# Recognition of a mixed polar and aromatic site on an SMI1-KNR4 protein

A surface that mixes exposed rings, charged side chains and open backbone poses a chemical problem: a partner has to cover the nonpolar parts while replacing the water it strips from the polar ones. The SMI1-KNR4 cell-wall protein of Agreia pratensis presented such a surface to a 63-residue minibinder. All structures were computed, and every effect came from comparing predicted interfaces, not from measurement.

Target sequence: MTYSDLAALLRGLPDAEFGSGASEDDISQAEGLIGPLVGEYRSFLEEFGWANIRHLEIFGLGDGTTTANDLVKTTLFERSYGRIPHLVPVENIGTGDLCCVRQVPGTLYDSPVILSPLDSGEADYIEDREGFAHWLIERVKNII

Starting binder sequence: MIIEFDERSLRKFLKIAREDPALARELLEMIRERVERYERVGRPVTYLLVEVGGNIYRVFILQ

Co-folded model of the target and the binder:
């Protein structure tokens, strides 16, 4: 599955809410605070900004974010607890576990989606080997 | 529903409960509204981040 498949699915959802997409300046400012934003998740930030699909909240940037889905505020807050120092969270799943993507400067477009458990005694693990687009398509299919 | 703050958030909540009770009530209402939203779609929630008055609160929800 590709990013184009994800974008087509999202645009076809009747009751989903999205941002208006993050500008280059929005993304650059976020990168200055939390590190590189790359790959399919960056494409999502550029095109949609953020997403709310029923209870599914995809973190993002741009006008209309709240603390519940603001990428920068969430990342910095969770890092202040020693979590995800080298990952970017993309979804709040409701339990405190975070679905994340890697920050790899300049080279990776399709990071696996990694689950970082709330419990610090549990290791991070691969939630989806194919990446953000495949992972989000599957998440959306499970709730519609 | 039982709301439980983590240690940092509890200290902040107790401070605003003394100094600005309206803001403390606002925080509790925002938590309740978020939990009710998740309950309406059948998804239990046990962990929230909520911002009021420039502070972020780390909240656990016990049923």
């Amino acid at each position: 599955m590709t990013y184009s498949d994800l974008a087509a699915l999202l645009r076809g959802l009747p009751d989903a809410e999205f941002g208006s997409g993050a500008s280059e300046d929005d993304i650059s400012q976020a990168e200055g605070l939390i590190g590189p934003l790359v790959g399919e998740y960056r494409s999502f930030l550029e095109e949609f900004g953020w997403a709310n699909i029923r209870h599914l909240e995809i973190f993002g940037l741009g006008d209309g974010t709240t603390t519940a889905n603001d990428l920068v505020k969430t990342t910095l807050f969770e890092r202040s607890y020693g979590r995800i120092p080298h990952l970017v969270p993309v979804e709040n799943i409701g339990t405190g576990d975070l679905c994340c993507v890697r920050q790899v400067p300049g080279t990776l477009y399709d990071s696996p989606v990694i689950l970082s458990p709330l419990d610090s005694g549990e290791a991070d693990y691969i939630e989806d080997r194919e990446g953000f687009a495949h992972w989000l398509i599957e998440r959306v299919k499970n709730i519609i | 529903m039982i709301i439980e703050f983590d240690e940092r958030s509890l200290r902040k909540f107790l401070k605003i409960a003394r100094e600005d009770p309206a803001l403390a009530r606002e925080l509790l209402e925002m938590i309740r509204e978020r939990v009710e939203r998740y309950e309406r779609v059948g998804r239990p929630v046990t962990y929230l981040l909520v911002e009021v008055g420039g502070n972020i609160y780390r909240v656990f929800i016990l049923q």

The site included a target helix carrying K73, F77, E78, S80 and Y81, a patch around H55 and E57, and a loop running from I93 to G96. In the starting model, the binder's second and third strands lay against the target helix, its second helix faced the patch, and the approach to its second strand met the loop. Each round altered the parent sequence, meaning the best design up to that point.

## The second helix and the third strand

Round 1 introduced R34W in the binder's second helix, and computed binding fell sharply. The arginine had formed a salt bridge with target E57, whereas the variant could not be placed reliably on the target. A bulky, neutral indole probably made a poor substitute for a flexible cation beside that carboxylate.

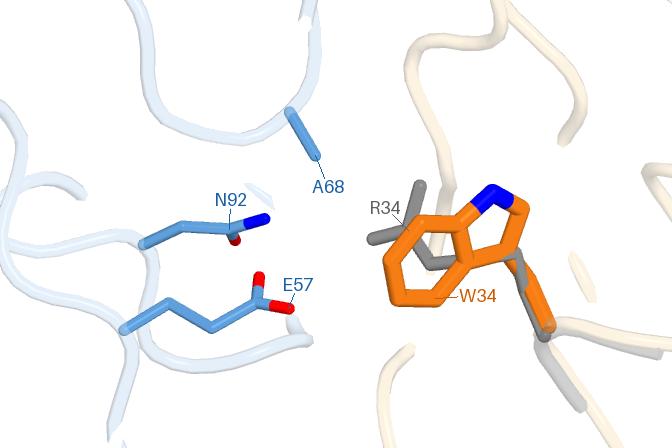
R34W laid onto the parent pose near target E57, A68 and N92, with the old side chain gray, the new one orange and target residues blue. The close-ups each come from a single predicted structure, whose polar contacts are dashed; the text goes by what most predictions agree on, which may be fewer bonds.

Round 2 combined Y38H in the second helix with I56E in the third strand, giving a far poorer predicted binder. Binder Y38 had touched target H55 and hydrogen-bonded to E57, while binder I56 had rested on target T67 and F77. No dependable complex emerged. A carboxylate facing a phenyl ring may have been costly, but either change could have been responsible.

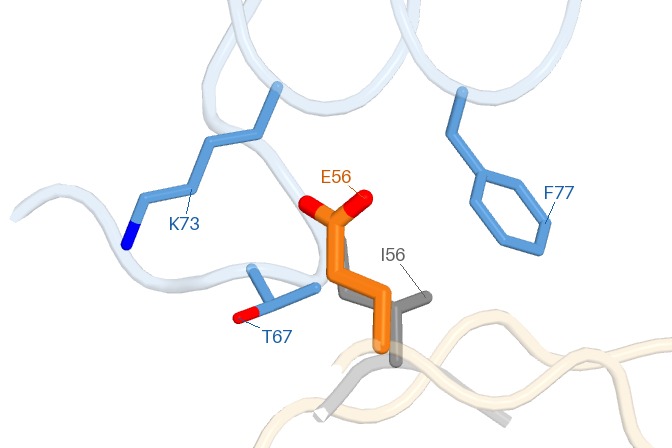
I56E beside target T67, K73 and F77.

In round 3, V41A in the second helix and I56M in the third strand made the modelled interaction much stronger. The alanine still touched target H55, and the methionine kept target F77 while leaving T67. Elsewhere, binder Y38 reached target G94, binder L49 reached target E78, and binder Y47 gained a backbone hydrogen bond to target N92. Hydrogen bonds from binder Y38 to target E57 and from binder E51 to target T67 disappeared.

A smaller helix residue and a more flexible strand residue may have let the surfaces settle together, although their contributions could not be separated. Both changes entered the parent sequence.

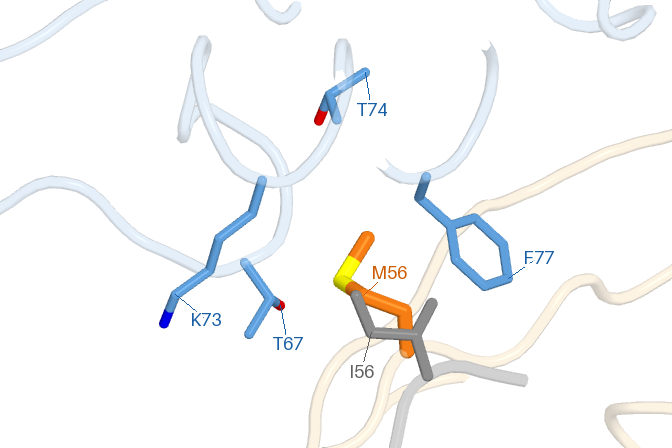
I56M with target T67, K73, T74 and F77.

Round 4 tested M56Q alone, and the design ranked far lower. Methionine had lain against target F77; with glutamine, the binder's position became uncertain. The two side chains have similar reach, which suggested that the ring favored a nonpolar thioether over an amide needing hydrogen-bond partners.

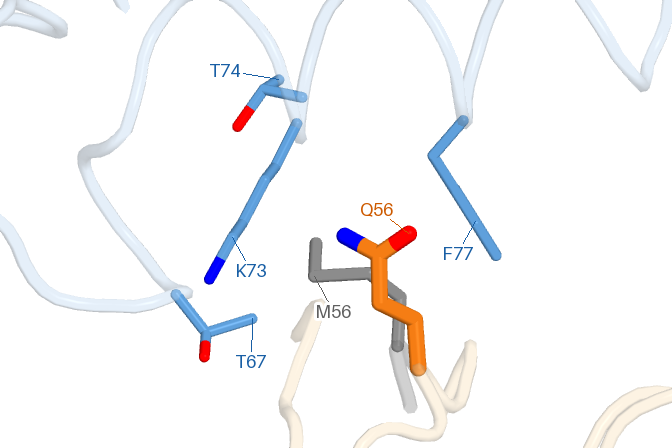
M56Q with target T67, K73, T74 and F77.

Y38E, in round 5, had a strongly negative predicted effect. The tyrosine had extended from the second helix to target H55 and G94, and no convincing arrangement was found without it. Glutamate removed a broad ring and would have brought negative charge near target E57, either of which might explain the loss.

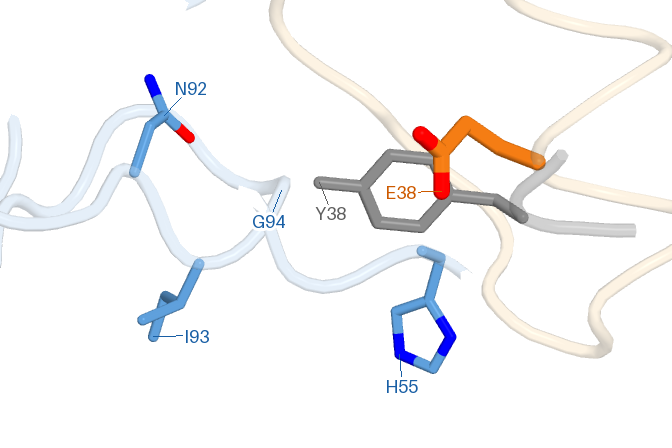
Y38E near target H55, N92, I93 and G94.

Round 6 paired R8H in the first helix with Y38F, and computed binding went down. Phenylalanine preserved the contacts with target H55 and G94. Histidine, however, made no lasting contact where arginine had hydrogen-bonded to target S80, including its backbone, and leaned on Y81. Packing of binder D6 against target Y81 and of binder F60 against target L118 also vanished. This pattern pointed toward R8H, though neither change was tested alone.

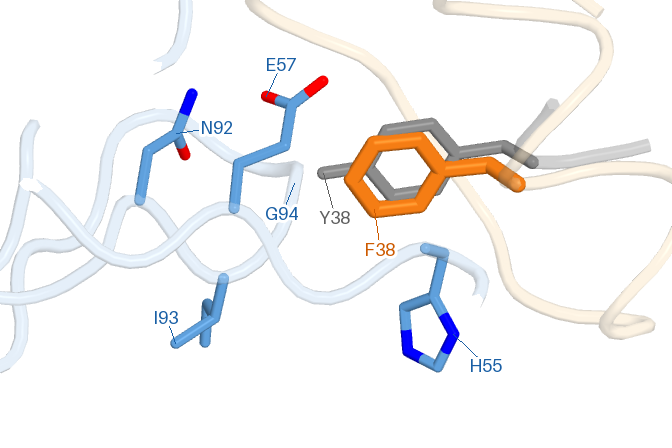
Y38F among target H55, E57, N92, I93 and G94.

## The connecting loop and the sheet face

With R37H in the second helix and Y47N in the second strand, round 7 produced a much weaker modelled interaction. Binder R37 had made a salt bridge with target E57 and a hydrogen bond to the backbone of target R54. Binder Y47 had hydrogen-bonded to target E78, made backbone hydrogen bonds with N92 and G94, and covered T95, G96 and L118. The variant had no well-defined placement, plausibly because the shorter side chains could not span the same distances.

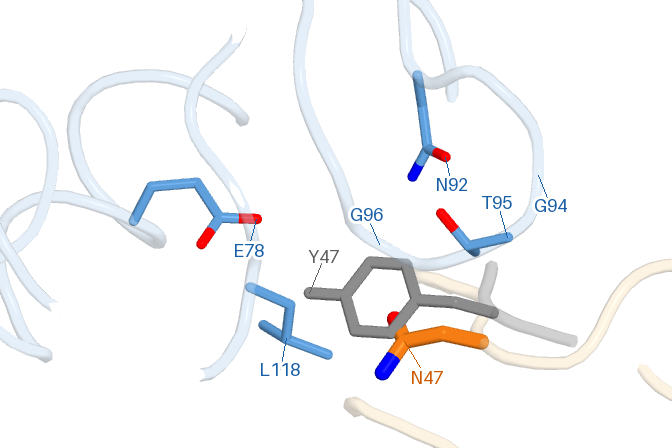
Y47N with target E78, N92, G94, T95, G96 and L118.

Round 8 placed R43E in the loop after the second helix and yielded a better predicted binder. The arginine had touched target H55 and hydrogen-bonded to the backbone of target N142, but it also sat close to the positive charge of target R139. Glutamate kept the H55 contact and gave up the hydrogen bond. Meanwhile, binder R37 lost its bond to target R54 and came against H55. Relief of charge repulsion was the likely benefit, since no new salt bridge appeared. R43E was carried forward.

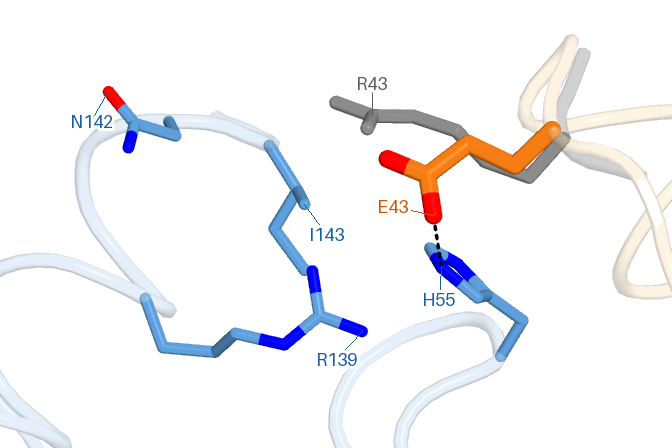
R43E near target H55, R139, N142 and I143.

In round 9, V45N in the same loop and M56F in the third strand sent computed binding steeply down. The valine had lain against target G94 and the methionine against target F77, and the variant offered no trustworthy contacts for comparison. A polar amide may have suited the loop poorly, or a rigid ring may have failed to fit where methionine could bend.

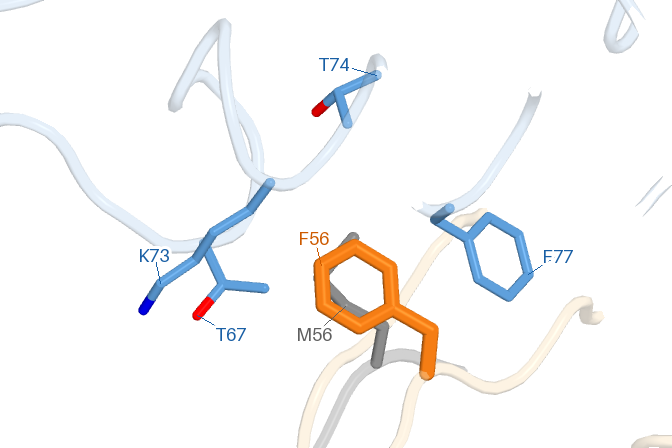
M56F beside target T67, K73, T74 and F77.

The third-strand change R58Y ranked far below the parent sequence in round 10. Arginine had stretched across target F77 and Y81 and formed a salt bridge with E78, despite the like charge of target R83 nearby. Tyrosine left the complex unresolved. Its ring could in principle have met the aromatic residues, but it could not supply the ion pair, so this arginine apparently gave more than any repulsion cost.

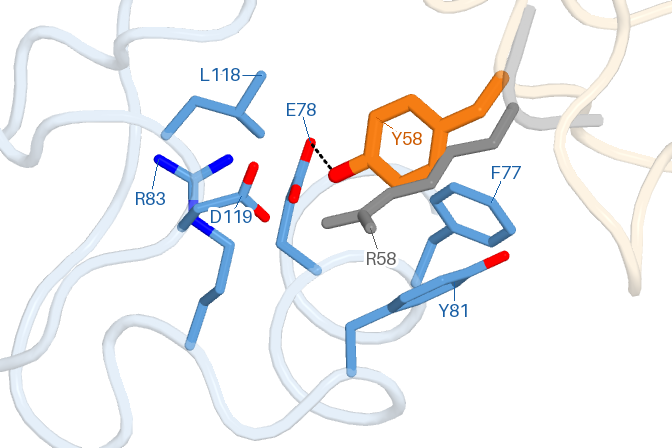
R58Y among target F77, E78, Y81, R83, L118 and D119.

Round 11 joined L49Q in the second strand to the reversion M56I, and the predicted effect was heavily negative. Binder L49 had contacted target F77 and E78, with binder M56 also covering F77. No reliable binding geometry remained. Because isoleucine had been compatible with the starting complex, suspicion fell on the polar glutamine, although the reversion may also have undone part of the gain from round 3.

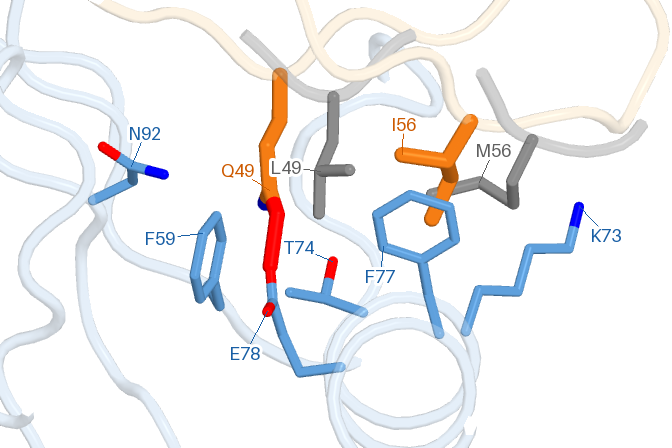
L49Q and M56I with target F59, K73, T74, F77, E78 and N92.

## The scaffold behind the contact face

Round 12 made I2E in the first strand and I31V in the second helix, and computed binding went up. Neither position had a persistent contact with the target before or after, so the contacts did not explain the gain. An indirect effect through the binder's fold or overall charge was possible. Both changes joined the parent sequence.

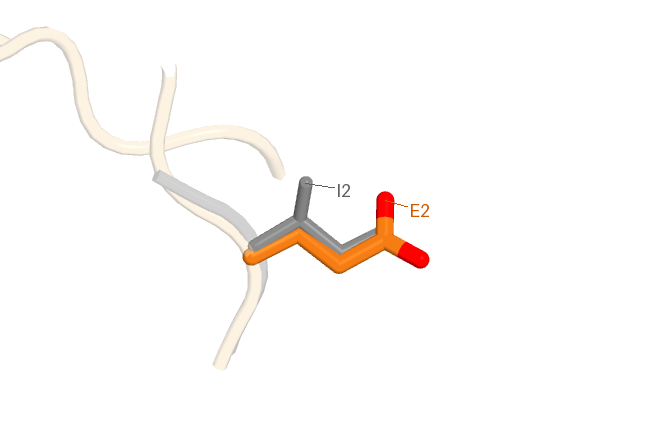
I2E, with no target residue close enough to be drawn.

In round 13, the first-helix change L14E gave a much poorer predicted binder. The leucine had not engaged the target in any steady way, yet the variant could not be positioned with confidence. The cause presumably lay within the binder, in how the new charge suited its neighbors.

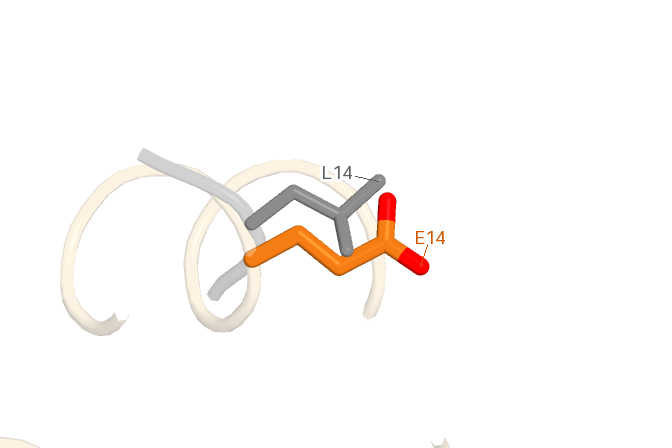
L14E laid onto the parent pose, with no target residue near enough to show.

Round 14 combined L14E with L49P in the second strand, and the modelled interaction became far weaker than that of the parent sequence. No credible complex was obtained. Proline removed the leucine that had met target F77 and E78, and it lacks the backbone NH used in strand pairing. Since L14E had been damaging alone, however, the cost of the proline remained unknown.

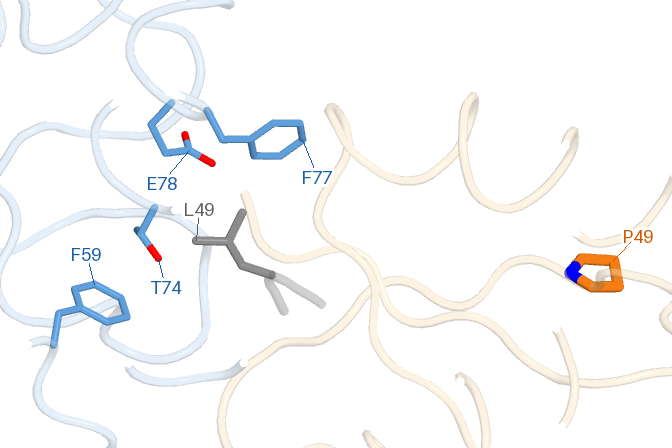
L49P laid onto the parent pose near target F59, T74, F77 and E78.

Round 15 combined L14E with R11E, also in the first helix, and computed binding stayed about level with the parent sequence. Neither the old residues nor the new ones held a contact with the target. Set against round 13, the result indicated that R11E offset the predicted cost of L14E, for reasons the contacts did not reveal. Leucine was therefore not strictly required at binder position 14. The parent sequence was retained.

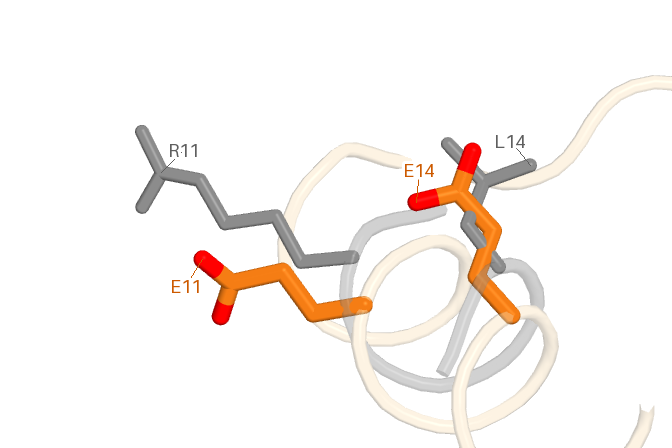
R11E and L14E, with no target residue within drawing range.

## The center and rim of the interface

Y47E and M56Y, on the second and third strands, ranked much lower in round 16. Binder Y47 had linked target E78 to the region around G94 and to L118, while binder M56 had covered target F77. The variant found no settled position. Glutamate would have removed the ring and set an acid near target E78, a plausible penalty, but the bulkier residue at binder position 56 may have shared the blame.

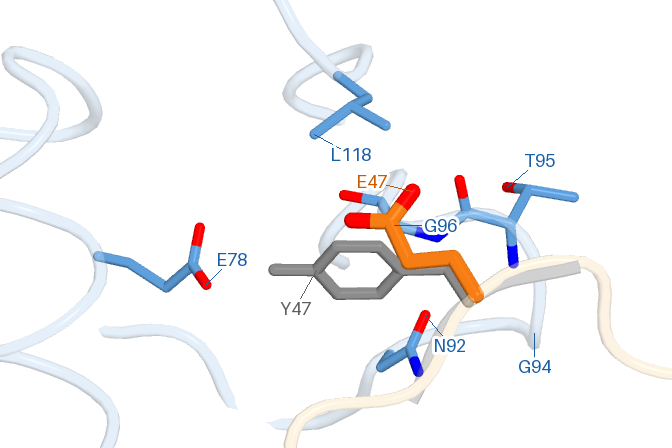
Y47E laid onto the parent pose with target E78, N92, G94, T95, G96 and L118.

Round 17 introduced D6M in the loop before the first helix, with a large negative predicted effect. Aspartate had both touched and hydrogen-bonded to target Y81, whereas methionine held no contact. Binder R8 also lost its hydrogen bonds to target S80 and its contact with Y81. The short polar residue thus appeared to organize this edge of the interface, supporting a neighbor's interactions as well as its own. The change was not kept.

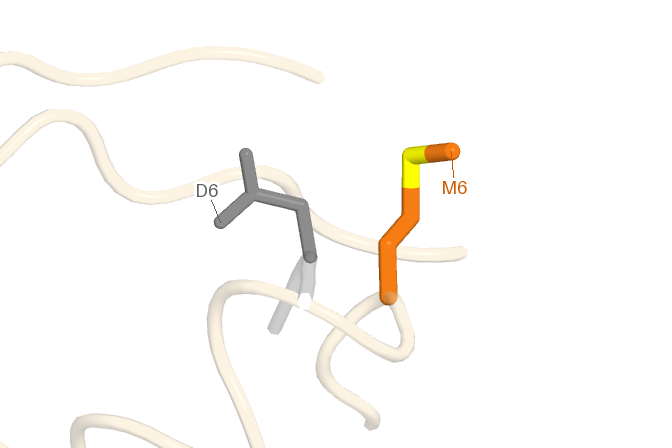
D6M, with the parent binder laid onto the new pose and no target residue close enough to be drawn.

## What the site favored

The best design was the parent sequence established in round 12, carrying I2E, I31V, V41A, R43E and I56M. It ranked far above the starting design, and its interface was predicted with confidence.

Final binder sequence: MEIEFDERSLRKFLKIAREDPALARELLEMVRERVERYERAGEPVTYLLVEVGGNMYRVFILQ

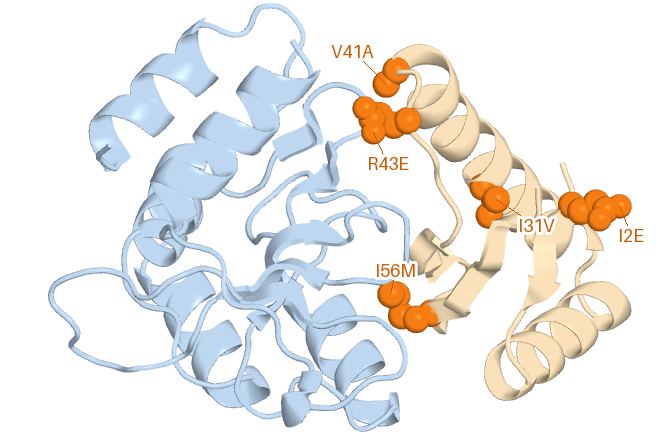
The whole final complex, with the target pale blue, the binder pale orange and the side chains that differ from the start as orange spheres.

At the center, the predictions favored nonpolar cover for target F77, supplied by binder L49 and a flexible M56. Beside them, binder R58 combined contact with target F77 and Y81 with salt bridges to target E78 and D119. Binder Y47 offered a ring for the target loop and L118 and a hydrogen bond to target E78, while the backbones of binder T46 and Y47 paired with target G94. Positions 47 and 49 were only changed alongside others, so the case for them rested partly on their contacts.

Around target H55 and E57, the favored binder had arginines at 34 and 37 for the carboxylate, an aromatic ring at 38, a small alanine at 41, and glutamate in place of arginine at 43. At target S80 and Y81, it kept the hydrogen-bonding residues D6 and R8.

The predictions argued against polar replacements facing target F77, against exchanging salt-bridging arginines for neutral rings, and against positive charge beside target R139. They also disfavored an acid at binder position 38 and methionine at position 6. Positions away from the target could raise or lower computed binding too, and the effect of a charge there could depend on its neighbors.